Q: A lone tryptophan sits among the helices of the target, the flagellar protein FliS from Bacillales, and a 64-residue minibinder lies across it.

Target: MAIINPYQTYQQNSVMTASPQELTLMLYSGSVKFIKIAKRAMNDKNFQEKNTNIIKAQNIILELRSTLNSDIDMSTGLEQMYEYMYSRLLEANMKNDLEALEEVETLMTDMRNTWKQAMALARKN

Starting binder: MEVPPGASMEEAIRILRLELQRIAREGYEAGGPRAAARAVARYLRNVQAHGEGKQRRVAELLGL

Co-folded model of the target and the binder:
């Protein structure tokens, strides 16, 4: 029997009211969280938890790829970046490669920070 | 032939940052700070768009 706590309800409501740009930021943040959990799980030799969280991050990357607008010049570089991240996560999962996880965490963190700064520019006058 | 993929991906992020700065600058020159903000917001929506109806999918992906 699932017990719904107020924090989970708050998070669900935040997603349901988020703007398109906020949804993208939430996906970047979520992928970083799942990669961090996978890193801890790998260090603890909890390979089931590692596998689950790498797959969650990969599913986020697939969503980010599917929502790219191919009409924008920048999307080719972003698509290549997402494809690289997906492949590195697959390799990290197969080989228990902590450095590969750290590389993807760094790239995704840079994307999250870049997106966040751009959203701040969109609000600042 | 070996090209470091990570360095290439860091370059893609750098190019994105420069593009966002260019869009903000051009918007500001066209109509001041509010025009700059609108131009950046429009670009973000255009480059990576989660349209209406995607909130439930995002919640699923986040485990919410």
């Amino acid at each position: 029997m699932a017990i719904i706590n107020p924090y989970q309800t708050y998070q669900q409501n935040s997603v349901m009211t988020a703007s398109p740009q906020e949804l993208t930021l939430m996906l970047y943040s979520g992928s970083v969280k799942f990669i961090k959990i996978a890193k801890r799980a790998m260090n603890d030799k909890n390979f089931q938890e590692k596998n689950t969280n790498i797959i969650k991050a990969q599913n986020i990357i697939l969503e980010l790829r599917s929502t790219l607008n191919s009409d924008i010049d920048m999307s080719t570089g972003l698509e290549q970046m997402y494809e690289y991240m997906y492949s590195r996560l697959l390799e990290a999962n197969m080989k228990n490669d902590l450095e590969a996880l750290e590389e993807v965490e760094t790239l995704m963190t840079d994307m999250r920070n870049t997106w966040k700064q751009a959203m701040a520019l969109a609000r600042k006058n | 032939m070996e090209v470091p993929p990570g360095a290439s991906m860091e370059e893609a992020i750098r190019i994105l940052r420069l593009e966002l700065q260019r869009i903000a600058r051009e918007g500001y020159e066209a109509g001041g700070p509010r025009a700059a903000a609108r131009a950046v917001a429009r670009y973000l929506r255009n480059v990576q768009a989660h349209g209406e109806g995607k909130q439930r999918r995002v919640a699923e992906l986040l485990g919410l």

How is each swap in the binder judged?

A: Each mutant is compared with the incumbent, the best design so far. All structures and effects come from computed predictions of the interface, not from measurements.

Q: Binder H50 hydrogen-bonds to target T24 and touches L23, L27 and T67, while binder L61 rests on target L27, N59, I60 and E63. What does H50V/L61Y do?

A: It is predicted to bind more weakly, so the start remains the incumbent. The mutant cannot be placed reliably, leaving its contacts unknown. Losing histidine's hydrogen bond or fitting in a bulky tyrosine could be the cost, but neither swap is isolated.

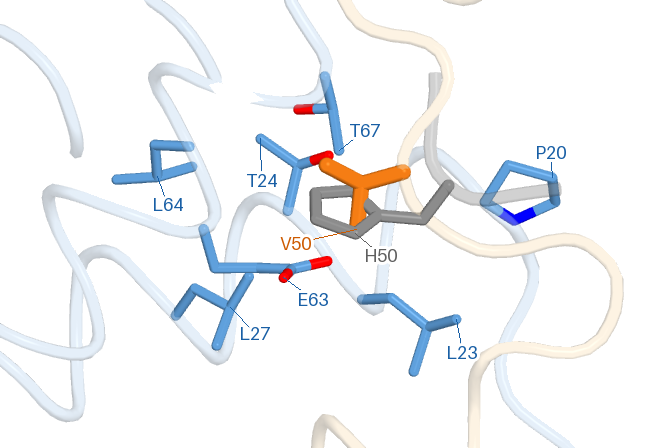
Binder swap H50V, with the old side chain gray, the new one orange and target residues, including L23, T24 and T67, blue. Throughout, dashed lines are the polar contacts of just the one model drawn; the text goes by what most predictions agree on, which may be fewer bonds.

Q: A12, in the binder's first helix, lies against target G77. What about A12T?

A: Computed binding goes up sharply, and this becomes the incumbent. T12 still meets G77, binder V3 gains target M74 and G77, and binder M1 makes a backbone hydrogen bond to target D73, though binder M9 loses target Q80. Glycine has no side chain, so threonine may better fill the hollow it leaves.

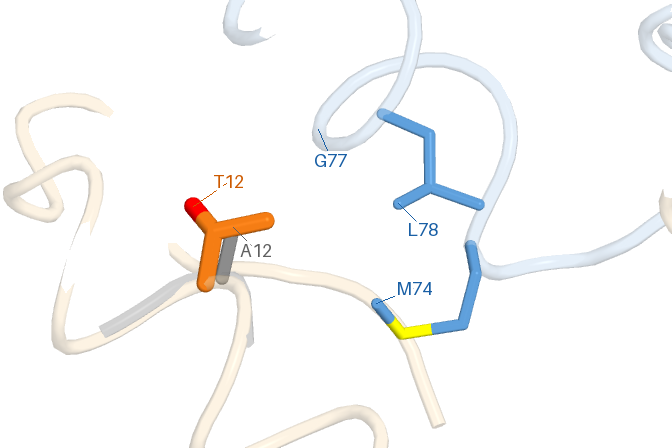
Binder swap A12T beside target M74, G77 and L78.

Q: And M9P, where the methionine touches target M81, Y84 and L107?

A: It outperforms in silico and is carried forward. Proline keeps Y84 and L107, and binder T12 reaches target L78, although the binder loses M1's hydrogen bond and R17's salt bridge to target D110. Proline's rigid ring may suit the start of this helix, since the contacts alone give no clear reason.

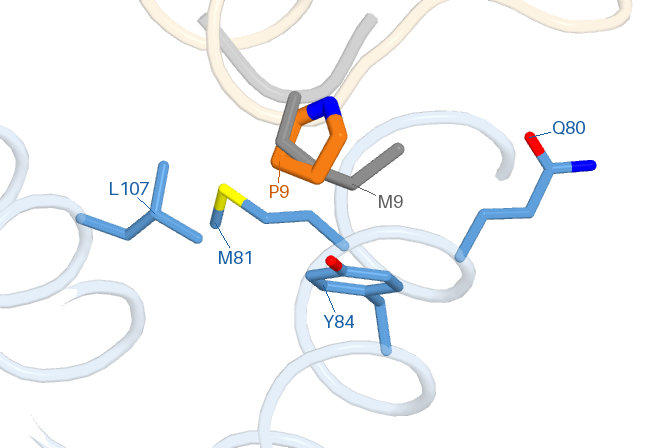
Binder swap M9P with target Q80, M81, Y84 and L107.

Q: Binder A24 has no lasting target contact, and binder K54 only grazes target L23 and E63. How does A24Y/K54G fare?

A: The pair is predicted to bind more tightly, and both swaps join the incumbent. Y24 leans on target L121, while G54 just brushes L23. Binder M1 regains its hydrogen bond, and binder H50 and L61 shed some packing. The ring plausibly extends the nonpolar interface, but the credit cannot be divided.

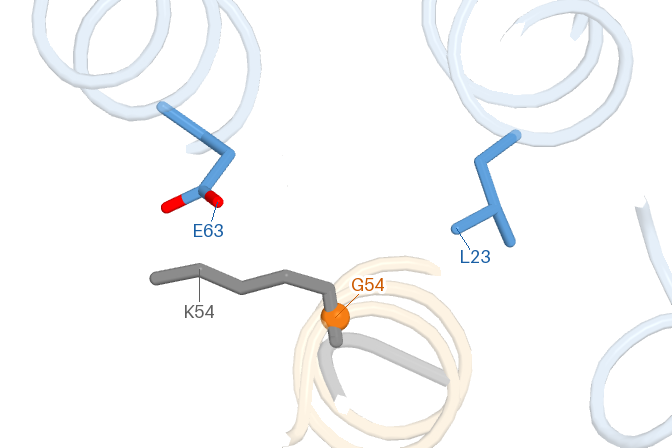
Binder swap K54G near target L23 and E63.

Q: Binder V47 touches target I72 and W115, the tryptophan, and its backbone hydrogen-bonds to that of target N69. What happens with V47L?

A: Computed binding holds level, so valine stays. Leucine keeps those contacts and adds target L78. The backbone bond, available to either residue, may matter more than reach.

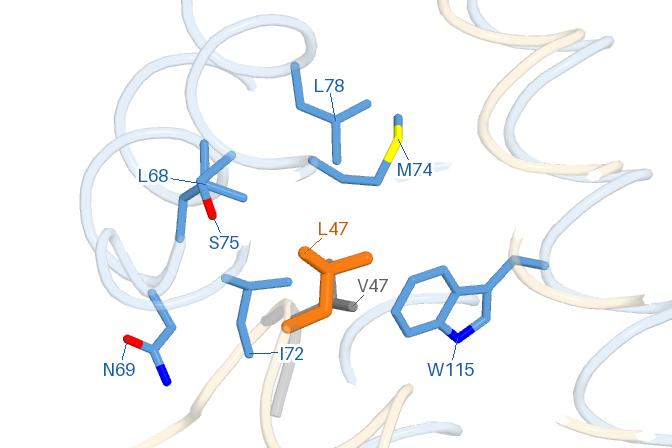
Binder swap V47L among target N69, I72, L78 and W115.

Q: Binder L16 sits against target M74, M111 and T114. What does L16M bring?

A: It ties in silico and is not kept. Methionine retains M74 but trades the others for target L78 and W115, apparently an even exchange of packing.

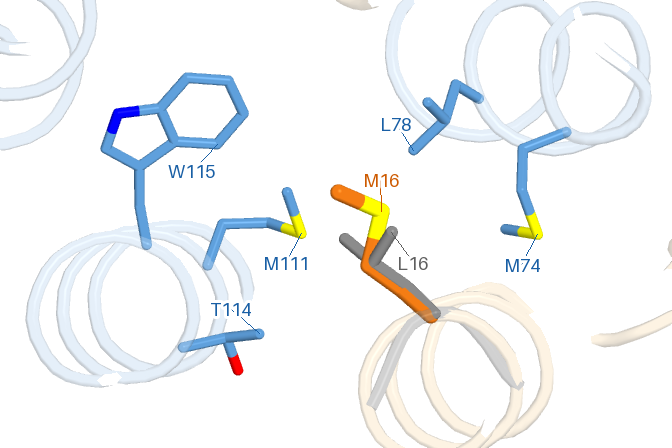
Binder swap L16M with target M74, L78, M111, T114 and W115.

Q: In a binder loop, A49 forms a main-chain hydrogen bond with target T67. What about A49R?

A: Predicted binding is about the same, and alanine remains. Arginine preserves the bond and touches target N69, which also gains a hydrogen bond from binder N46. This position probably works mainly through its backbone.

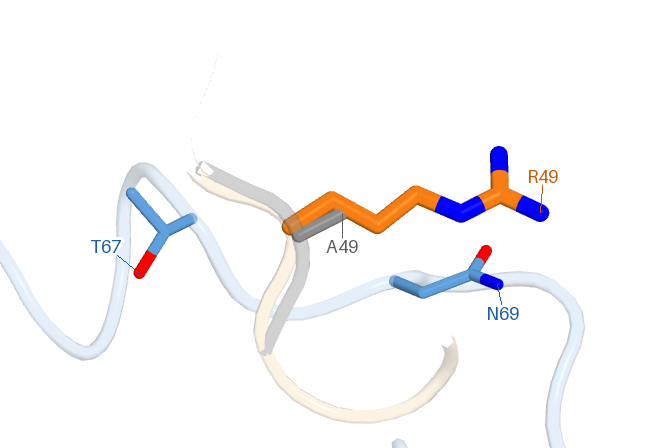
Binder swap A49R beside target T67 and N69.

Q: Binder Y24 rests on target L121, and binder R45 skims target Q21. How does Y24F/R45V compare?

A: It neither outperforms nor underperforms in silico, so the incumbent stands. Phenylalanine still meets L121, and valine lightly brushes target P20 and Q21. That suggests the tyrosine hydroxyl is dispensable, though the paired swaps could mask each other.

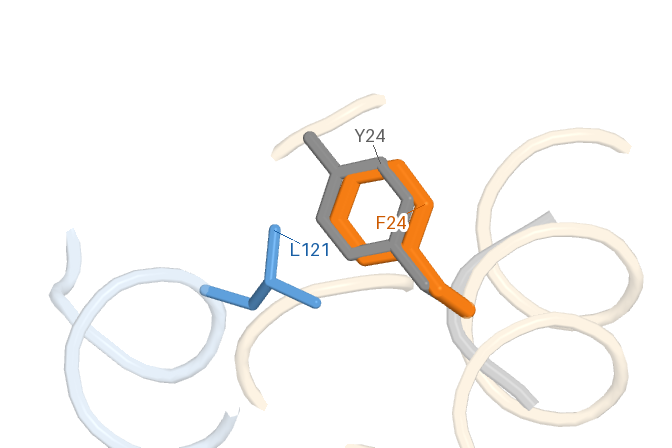
Binder swap Y24F next to target L121.

Q: Binder E10 touches target L107 and lies near the similarly charged E103, while binder R34 contacts target N125. What follows from E10N/R34L?

A: Computed binding hardly moves, and neither swap is kept. Asparagine grazes target L107 and D110, and leucine finds no consistent partner. Any relief of charge repulsion may be offset by lost packing.

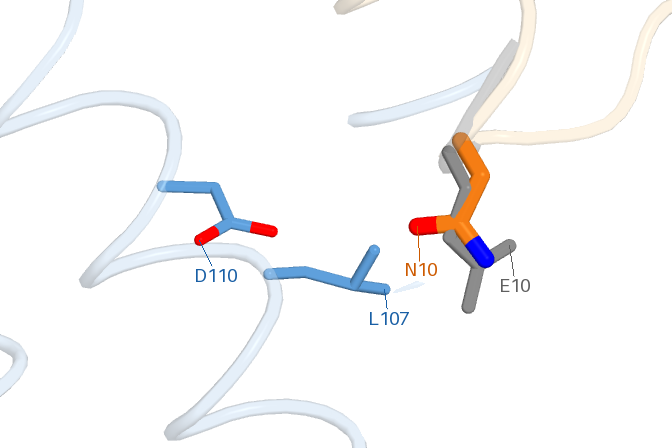
Binder swap E10N near target L107 and D110.

Q: R57, in the binder's third helix, forms a salt bridge with target E63. What does R57E do?

A: It is predicted to bind about as tightly, and arginine stays. Glutamate still lies against E63, now pairing like charges. The contacts do not explain why that costs so little.

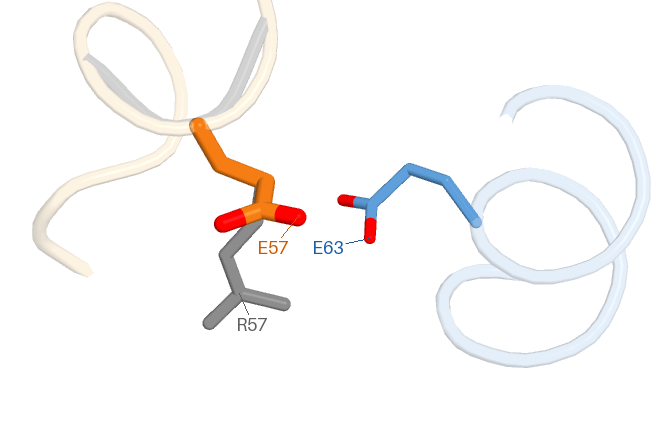
Binder swap R57E beside target E63.

Q: Binder P33 grazes target K124 and N125. Binder Q48 nestles against target T24, L68 and W115, hydrogen-bonding to T67, Y82 and the backbone of target L64. And P33N/Q48F?

A: The result is a draw in silico, leaving the incumbent in place. Asparagine is as peripheral as proline. Phenylalanine gives up the hydrogen bonds but lies against all of glutamine's partners, so aromatic packing may compensate in this largely nonpolar pocket.

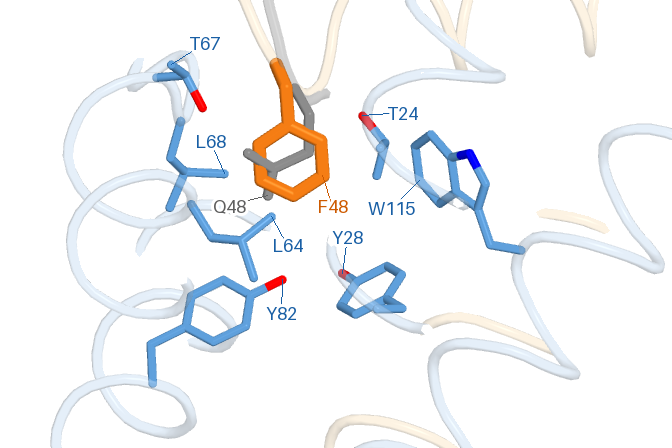
Binder swap Q48F among target T24, L64, T67, L68, Y82 and W115.

Q: What about I13L, where isoleucine contacts target M81, L107, D110 and M111?

A: The predicted stability of the complex is essentially unchanged, so isoleucine is retained. Leucine loses L107 and holds the rest. Either shape seems adequate against the flexible methionines.

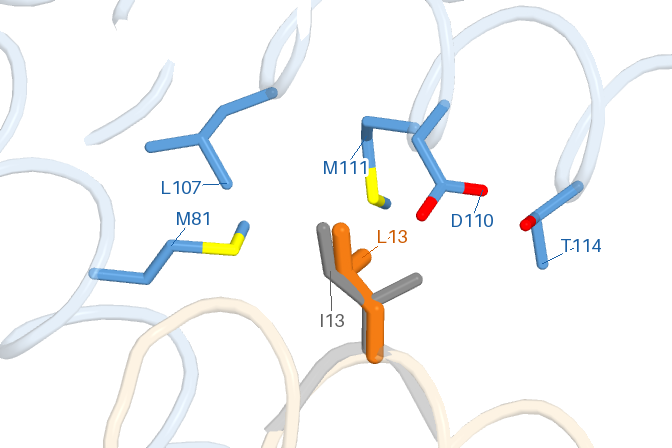
Binder swap I13L with target M81, L107, D110 and M111.

Q: Binder Q55 touches target V15, M16 and L23 and hydrogen-bonds to the backbone of target A18. How does Q55S do?

A: It matches the incumbent in silico without replacing it. Serine keeps target V15 and M16 and bonds to V15's backbone instead, while binder H50 gains a bond to the backbone of target P20. The new bonds may balance the lost reach.

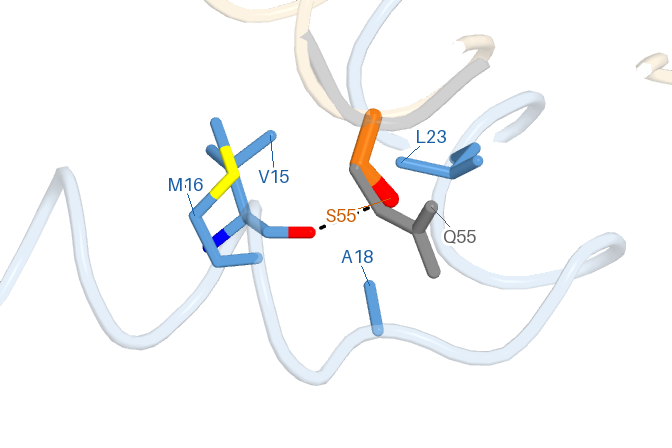
Binder swap Q55S near target V15, M16, A18 and L23.

Q: Back at binder L16, against target M74, M111 and T114, what does L16F give?

A: No real change in computed binding, so leucine stays. The ring keeps those neighbors and adds target L78 and W115. As with methionine, reaching them brings no evident benefit, perhaps because leucine already fills enough of the space.

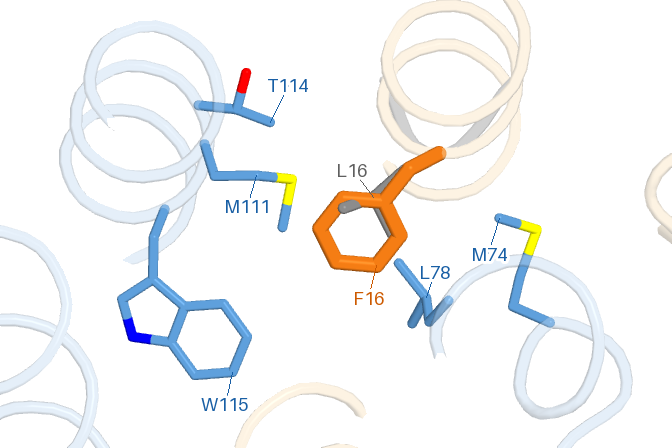
Binder swap L16F with target M74, L78, M111, T114 and W115.

Q: The binder's own L64, at its C-terminus, touches target Q11. What about L64I?

A: Predicted affinity is much the same, and the swap is dropped. Isoleucine keeps Q11 and adds target V15, but a chain end may be too mobile to profit.

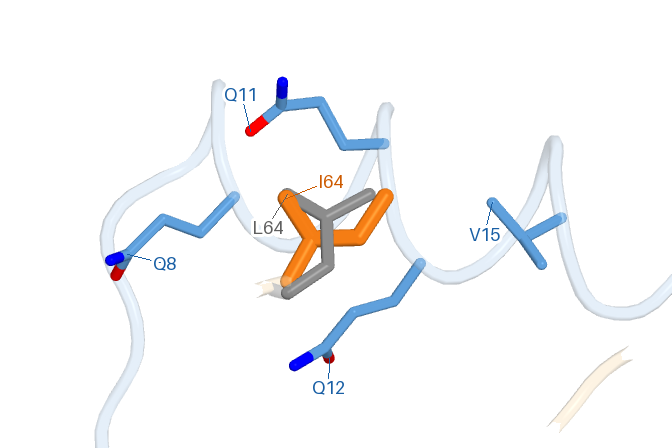
Binder swap L64I beside target Q8, Q11, Q12 and V15.

Q: Binder L18 makes no persistent contact with the target. What does L18A do?

A: It is predicted neither to stabilize nor to destabilize the complex, and leucine remains. Alanine also stays clear of the target, which probably explains the indifference.

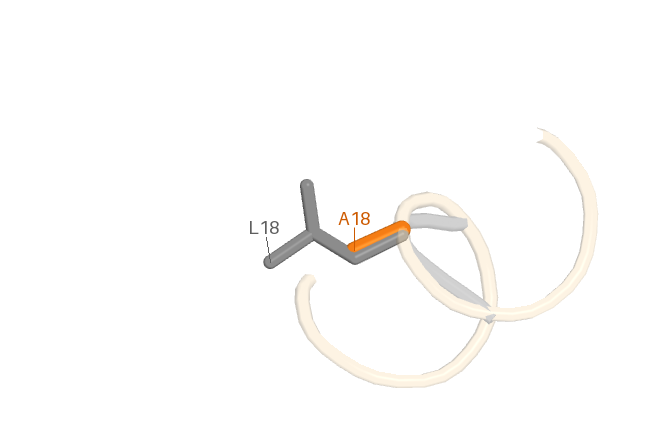
Binder swap L18A, with no target residue near enough to draw.

Q: Which design ranks best overall?

A: The one carrying M9P/A12T/A24Y/K54G. It is predicted to bind far more tightly than the start, with a confidently modelled interface.

Its sequence: MEVPPGASPEETIRILRLELQRIYREGYEAGGPRAAARAVARYLRNVQAHGEGGQRRVAELLGL

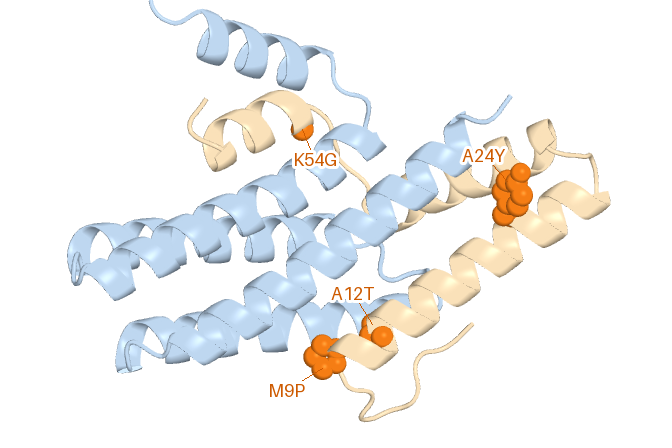
The whole final complex, with the target pale blue, the binder pale orange and side chains that differ from the start as orange spheres.

Q: What does FliS want from a binder?

A: The predictions favor a first helix fitted closely to the target's nonpolar surface. The clearest preferences are threonine over alanine at binder position 12, facing target G77, and proline over methionine at 9. An aromatic ring at 24, against target L121, is favored together with glycine at 54.

Binder positions 13, 16 and 47 carry hydrophobic packing and accept the similar side chains tried, while binder L44, never varied, also covers target W115. Binder 47 and 49 supply backbone hydrogen bonds, and the pocket around 48 appears to take glutamine or phenylalanine.

The predictions argue against replacing binder H50 and L61 together with valine and tyrosine. They also give little reason to chase extra contacts or charge pairing alone, since more bulk at binder 16 or 47 and a reversed charge at 57 all leave computed binding about level.